The target was a putative eukaryotic ubiquitin-like protein.

Target sequence: MDKSNQKKYKRKSRTRSRNEEKFGPAKKLEQKGPEKLQGVSSYNPVMIEVIVNDRMGKKERIKCLPTDTIGIFKKLIQAKTGTRSEKIKLQKWHQVFKDHITLEDYEIHDGMSLEMYYN

Starting binder sequence: ESEKEVIMRKYQLFIRMVQSGQATPEDIETLMNLIKIILEEYDASEKDARILQILYNILEKLAQ

Predicted complex (target, then binder):
């Protein structure tokens, strides 16, 4: 039917990572109503999963898009693992991946495994 | 396109997964952490920061 439009995003100037960002308790917010319905069939871009292996043998599967840059991909790693993105070095074999280049430009595909090191 | 705009699009993609019922528990946790990244590393307006904080709290309860 009619559908709501998207909600607005805020600028920051007040965050602190420190606390859980204390939502003041459950203050209800009427943010719900993003464009959840799609007028055309499955509109969502197809995400791929790229695997990152650290030196301890731990593997993480990271949902991403081929058009993401390595820098953005490191942010997604941070979102899943907590490791600060600026501390992450990614490579495969002897190729160290640079932040400004996309996954697809490096020919990184769904299911591919990358090596993760800490700076 | 700025890094903030790209991160916001990632947030929106994960929101859509949750709304469509396709999000795994790991996806919900990733979304919660994306919200934290937006709030901590990118400038969010006061209004958006409040919305994001409330959504984070809701997602945290859903992850229970």
């Amino acid at each position: 039917m009619d559908k709501s439009n998207q909600k607005k995003y805020k600028r920051k100037s007040r965050t602190r990572s420190r606390n859980e960002e204390k939502f003041g308790p459950a203050k209800k917010l009427e943010q719900k109503g993003p464009e959840k319905l799609q007028g055309v069939s499955s509109y969502n871009p197809v995400m791929i999963e790229v695997i990152v292996n650290d030196r301890m043998g731990k593997k993480e599967r990271i949902k991403c898009l081929p058009t993401d840059t390595i820098g953005i991909f490191k942010k997604l790693i941070q979102a899943k693992t907590g490791t600060r993105s600026e501390k992450i070095k990614l490579q495969k074999w002897h190729q160290v991946f640079k932040d400004h280049i996309t996954l697809e430009d490096y020919e990184i595909h769904d299911g591919m495994s990358l090596e993760m090191y800490y700076n | 396109e700025s890094e903030k705009e790209v991160i916001m699009r990632k947030y929106q993609l994960f929101i859509r997964m949750v709304q469509s019922g396709q999000a795994t528990p790991e996806d919900i946790e990733t979304l919660m952490n994306l919200i934290k990244i937006i709030l901590e590393e990118y400038d969010a307006s006061e209004k958006d920061a409040r919305i994001l904080q409330i959504l984070y709290n809701i997602l945290e309860k859903l992850a229970q």

All structures and binding effects described here were predicted by computation, and none was measured.

## Mutant 1: K4L

K4L decreased predicted affinity. Neither residue at this position in the binder's first helix made lasting contact with the target. The binder shifted, bringing its M17 against target K63 and its T30 against target A79 and K80, but these added contacts did not explain the loss.

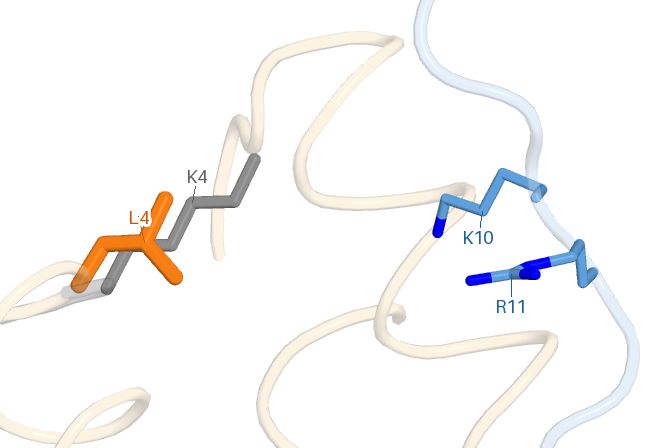
K4L near target K10 and R11, with the old side chain in gray, the new one in orange and target residues in blue. Here and below, any dashes link polar atoms that lie close in one sampled model; the text follows the consensus of the predictions, so the two can differ.

## Mutant 2: R50E+L52V

R50E+L52V was predicted to weaken binding greatly. Both positions lay in the third helix, off the interface before and after, yet the binder docked differently. The charge reversal or the smaller hydrophobic side chain may have acted through the binder's own structure.

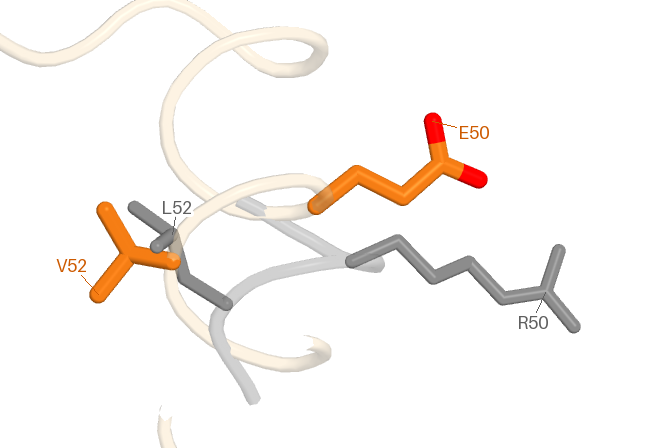
R50E+L52V, with the parent overlaid on the new pose and no target residue nearby.

## Mutant 3: K10E+L13I+L39Y

Predicted affinity fell with K10E+L13I+L39Y. In the first helix, K10 had formed a salt bridge with target D68 and rested against L65 and L76. E10 kept L65 but put a negative charge beside D68. Binder L13 had covered target P45, M47 and L65, whereas I13 only grazed P45 and L65. Position 39, in the second helix, stayed out of contact. Repulsion and poorer packing could both have contributed, and the binding mode changed.

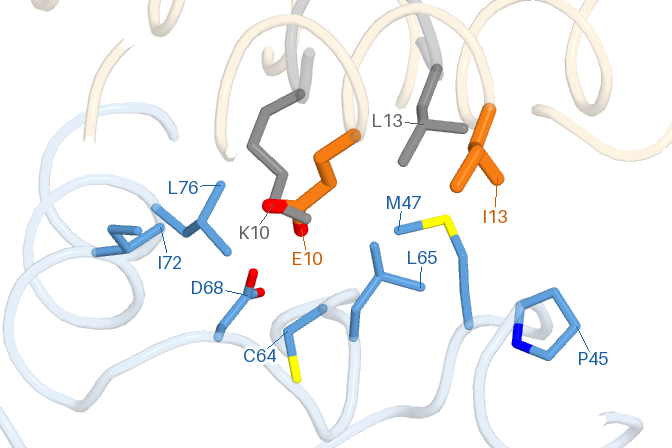
K10E and L13I with target P45, M47, L65, D68 and L76.

## Mutant 4: L13V+K47R+R50K

L13V+K47R+R50K was predicted to be very harmful. The shorter V13 retained target L65 but lost P45 and M47, and as the binder moved, its E3 left target I72 and its K10 left L76. The two third-helix substitutions preserved charge and made no contact. Reduced hydrophobic coverage was a plausible cause, although L13V was not tested alone.

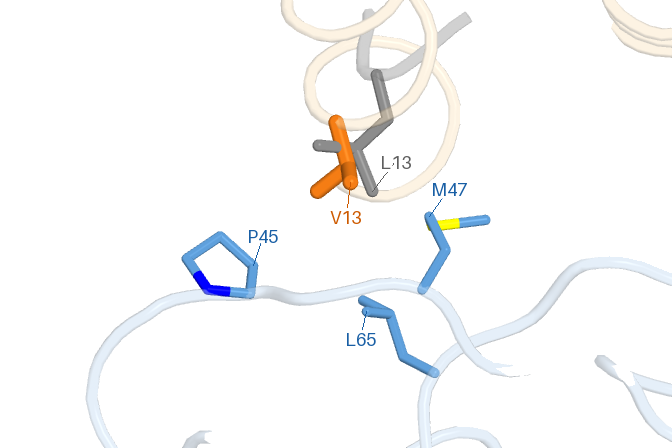
L13V with target P45, M47 and L65.

## Mutant 5: E40Q+K47E+Y56H

A large decrease in predicted affinity followed E40Q+K47E+Y56H. None of these positions in the binder's second and third helices engaged the target consistently in either design. The pose shifted, but the contacts offered no explanation.

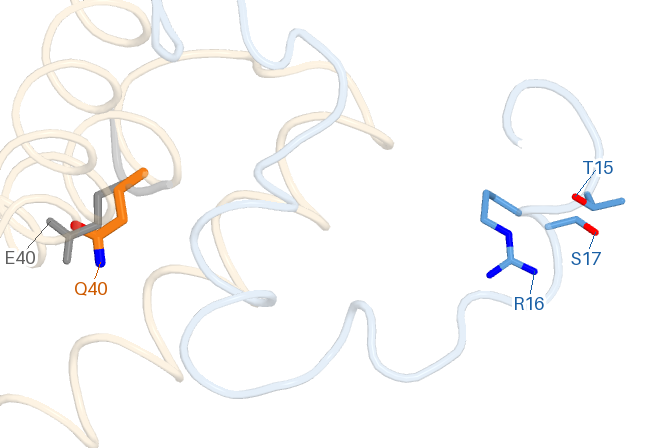
E40Q near target T15, R16 and S17.

## Mutant 6: I54N

I54N was predicted to be harmless, leaving binding about the same, and was not retained. Neither isoleucine nor the polar asparagine at this third-helix position contacted the target, although the binder moved somewhat.

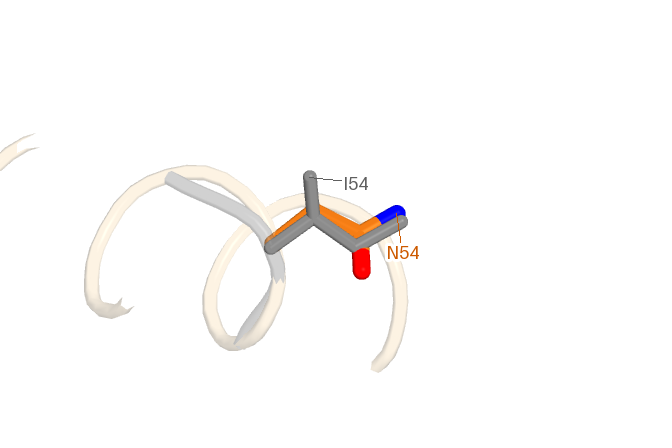
I54N, with the parent overlaid on the new pose and no target residue nearby.

## Mutant 7: L13Y+I54W

With L13Y+I54W, predicted affinity dropped sharply. Binder Y13 kept target P45 but gave up M47 and L65, while W54 found a new contact with target F23. A rigid aromatic ring at position 13 may have fitted this hydrophobic patch less well than leucine, though the bulky tryptophan could also have been responsible.

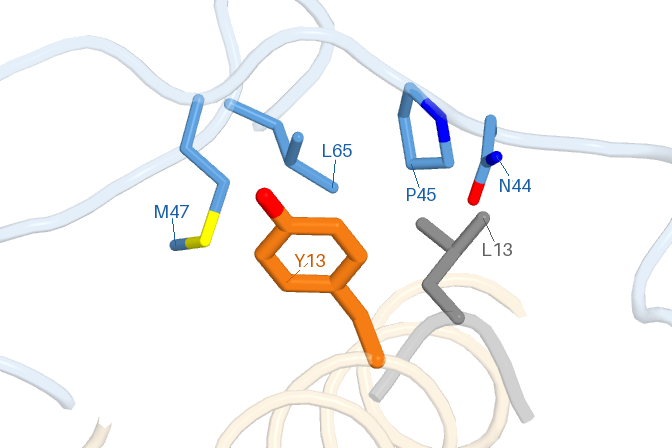
L13Y with target N44, P45, M47 and L65.

## Mutant 8: L34Y+L39Y

L34Y+L39Y was predicted to weaken binding severely. In the binder's second helix, L34 had rested on target A79, while L39 had made no contact. The mutant could not be placed reliably on the target, so neither tyrosine could be assigned contacts.

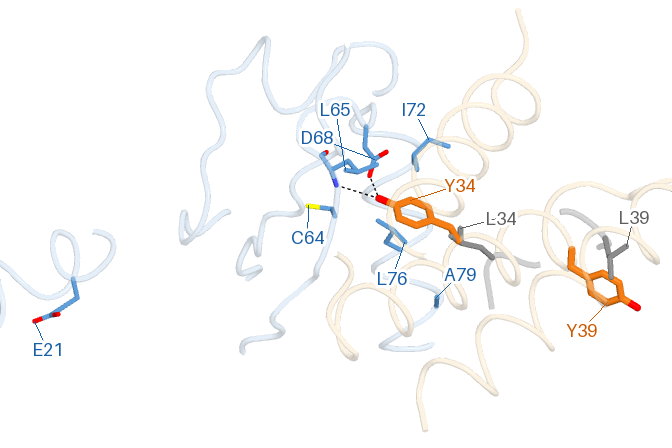
L34Y+L39Y with target residues including L65, I72, L76 and A79.

## Mutant 9: L34Y

L34Y alone also caused a large decrease in predicted affinity. The binding geometry was again uncertain, so this substitution was sufficient to produce the effect seen in mutant 8. The space beside target A79 probably suited a compact, nonpolar leucine better than a large ring bearing a hydroxyl.

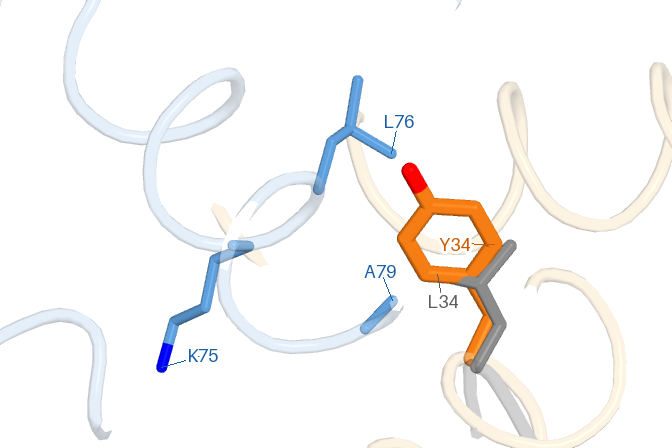
L34Y, overlaid on the parent's pose, with target K75, L76 and A79.

## Mutant 10: F14Y+S20A

F14Y+S20A increased predicted affinity and became the parent sequence. Both substitutions lay in the first helix. F14 had lain against target M47, whereas Y14 only brushed K63, and position 20 made no contact as either residue. Binder T30 gained target A79, while binder L13 lost L65 and binder D27 stopped packing against K63. These mixed changes did not account for the gain. Alanine generally favors helices more than serine does, but neither substitution was tested separately.

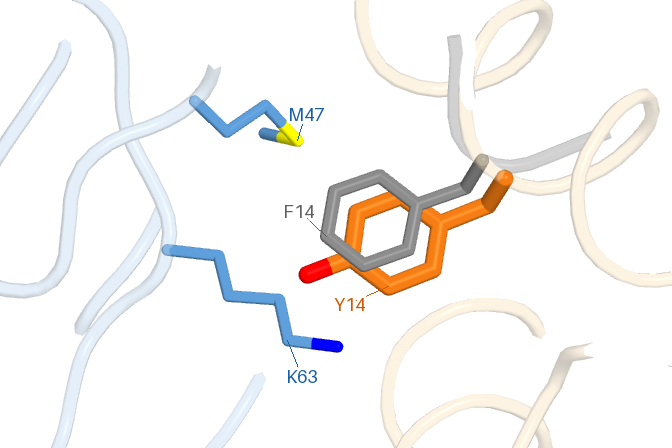
F14Y with target M47 and K63.

## Mutant 11: I7L+L13M+Q22E

I7L+L13M+Q22E was predicted to strengthen binding, and all three substitutions were carried forward. Binder L7 kept the isoleucine's contacts with target I72 and K75. L13 had touched only target P45 in the parent sequence, whereas M13 reached P45, M47 and L65. In the binder's loop, E22 lost the packing and backbone hydrogen bond that Q22 had made with target Y43. Binder M17 also gained target K63, and binder L34 eased off A79. The reach of the flexible methionine was a plausible, unisolated source of the improvement.

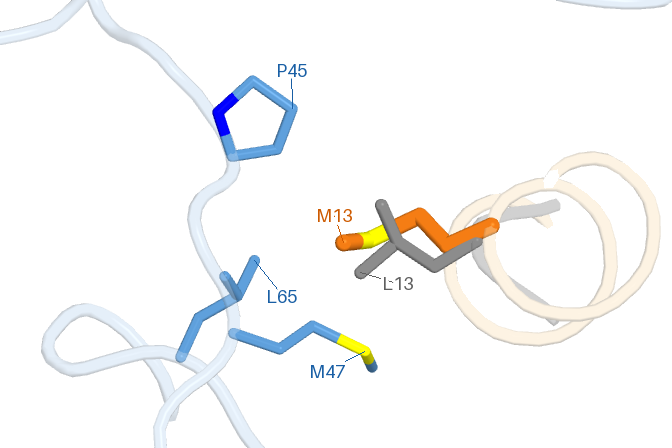
L13M with target P45, M47 and L65, the parent overlaid on the new pose.

## Mutant 12: K10E+L34E

Predicted affinity decreased steeply with K10E+L34E. Binder K10 had paired with target D68 and touched L76, while binder L34 had lightly contacted L76 and A79. No dependable arrangement emerged for the mutant. In the parent's geometry, one glutamate would have approached an acidic residue and the other a nonpolar surface, and both were likely unfavorable.

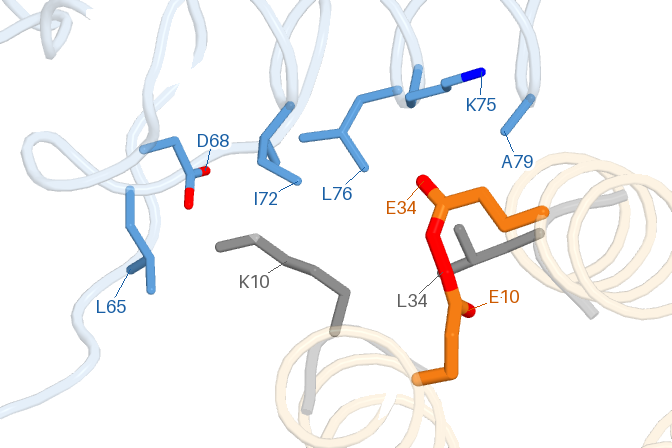
K10E+L34E, overlaid on the parent's pose, with target residues including D68, L76 and A79.

## Mutant 13: L7V+D27E+I54R

L7V+D27E+I54R was predicted to be strongly harmful. The substitutions shortened the side chain against target I72 and K75, lengthened the second-helix acid paired with target K63, and added a charge at the noncontacting position 54. The mutant's placement was too uncertain to show which mattered.

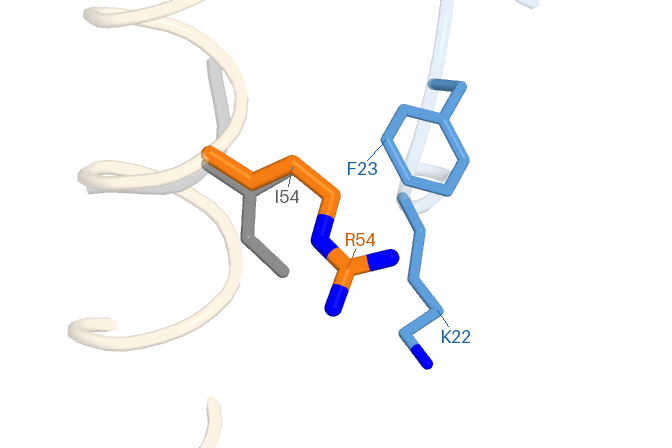
I54R, overlaid on the parent's pose, near target K22 and F23.

## Mutant 14: Q19H+E41S

Q19H+E41S greatly reduced predicted affinity. Binder Q19, in the first helix, had touched target P25. Binder E41, in the second, had formed a salt bridge with target K75 and a hydrogen bond with Q78. Neither replacement maintained any contact. The short, neutral serine could not supply the ion pair, a likely cost, although Q19H may have contributed.

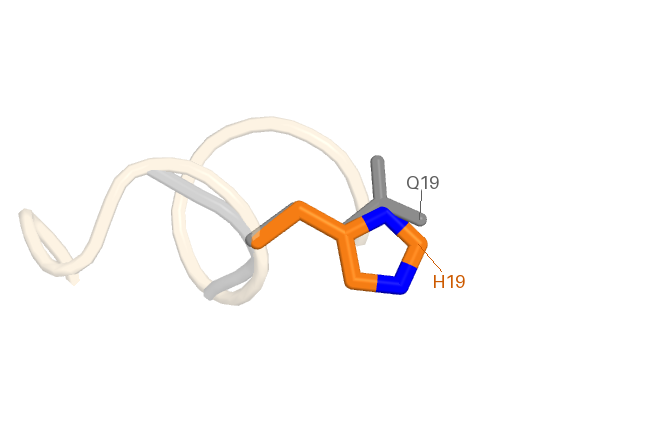
Q19H, with the parent overlaid on the new pose and no target residue nearby.

## Mutant 15: K10E

K10E on its own was predicted to weaken binding. Binder E10 kept target L76 and added L65, but the salt bridge to D68 gave way to neighboring negative charges, which presumably repelled each other. The decrease was smaller than in mutant 12, suggesting that L34E had added to the damage there.

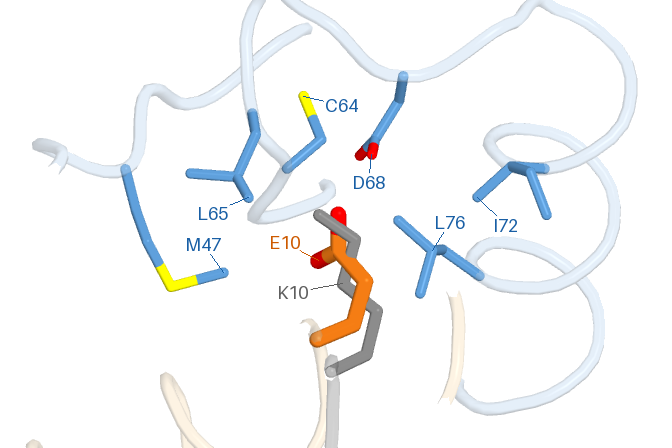
K10E with target residues including L65, D68 and L76.

## Mutant 16: K10T

K10T was predicted to be helpful and became the parent sequence. Binder T10 replaced the salt bridge to target D68 with a hydrogen bond and still touched L76. As the binder shifted, its E3 gained a hydrogen bond to target T69, its V6 met D68 and its R9 met L65. A positive charge was therefore dispensable, and a short hydrogen-bond donor may have let the first helix settle more closely.

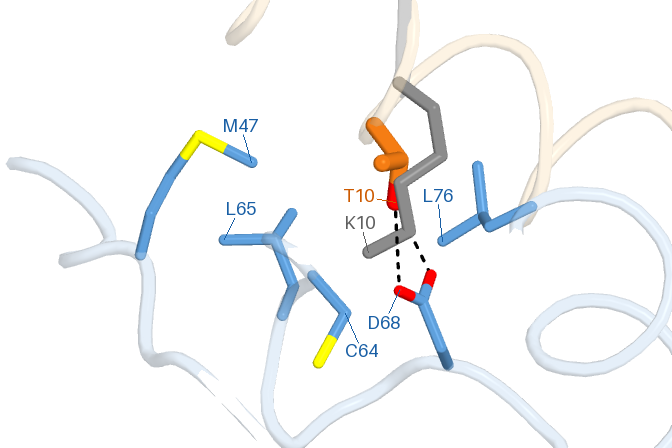
K10T with target residues including L65, D68 and L76, the parent overlaid on the new pose.

## Mutant 17: L7F

L7F left predicted affinity essentially unchanged and was not kept. Binder L7 touched only target I72 in this parent sequence, while F7 also reached K75. Binder I37 lost target A79, however, which may have offset the added packing.

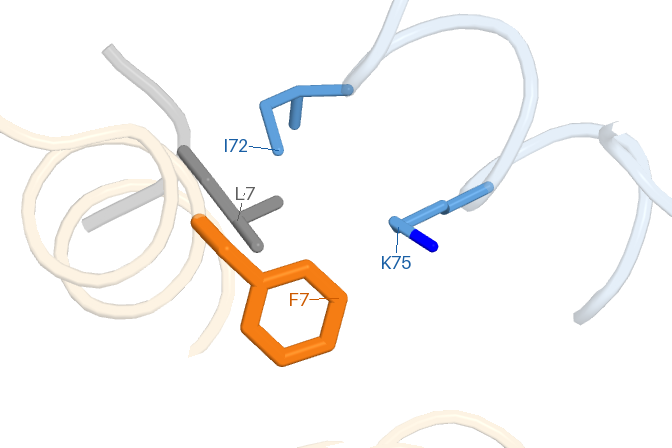
L7F with target I72 and K75.

## Mutant 18: V6N+L7F+D27Y

V6N+L7F+D27Y led to a large fall in predicted affinity. Binder V6 had lain against target D68 and I72, L7 against I72, and D27 had formed a salt bridge with K63. The mutant had no well-defined position on the target. Because L7F alone had been neutral, the likelier causes were the polar asparagine beside I72, the loss of the acid at position 27, or both.

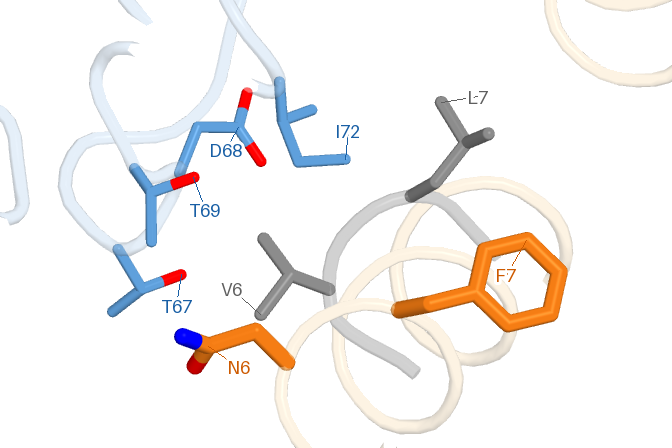
V6N and L7F with target T67, D68, T69 and I72.

## Final design and target preferences

The best design was mutant 16, which carried I7L+K10T+L13M+F14Y+S20A+Q22E. It had a confidently modelled interface and much higher predicted affinity than the starting binder.

Final binder sequence: ESEKEVLMRTYQMYIRMVQAGEATPEDIETLMNLIKIILEEYDASEKDARILQILYNILEKLAQ

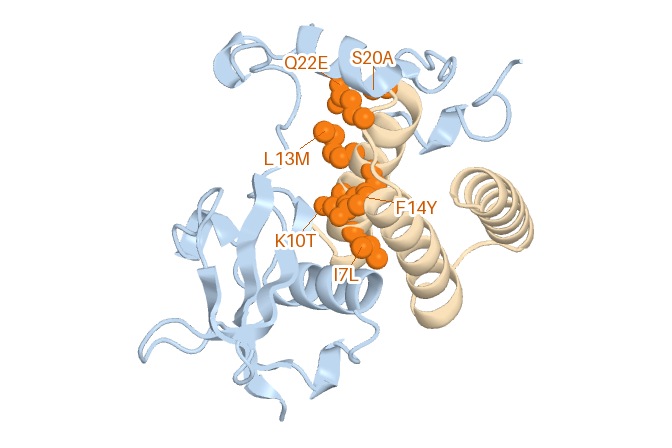
The final complex, with the target in pale blue, the binder in pale orange and side chains that differ from the start as orange spheres.

The predictions favored an interface built from the binder's first two helices. On the first, nonpolar V6 and L7 covered target I72, and phenylalanine was also tolerated at position 7. Position 10 did best with a small hydrogen-bond donor facing target D68, supported by hydrogen bonds from binder E3 to target T69 and binder R9 to target T67. Flexible, nonpolar M13 covered target M47 and L65. Binder Y14 touched M47 and joined M17 against target K63, also hydrogen bonding to the K63 backbone.

On the second helix, T30, N33, L34 and I37 surrounded target A79, with N33 hydrogen bonding to its backbone and the compact, nonpolar L34 also reaching L76. Acidic E26, D27 and E41 paired with target K80, K63 and K75, respectively.

The predictions most clearly disfavored glutamate at binder position 10 and tyrosine at position 34. Evidence from combined substitutions also argued against glutamate at 34, β-branched or aromatic residues at 13, asparagine at 6, and removing the acids at 27 or 41. Positions away from the interface were not automatically safe to change, since several mutants confined to them were predicted to bind more weakly.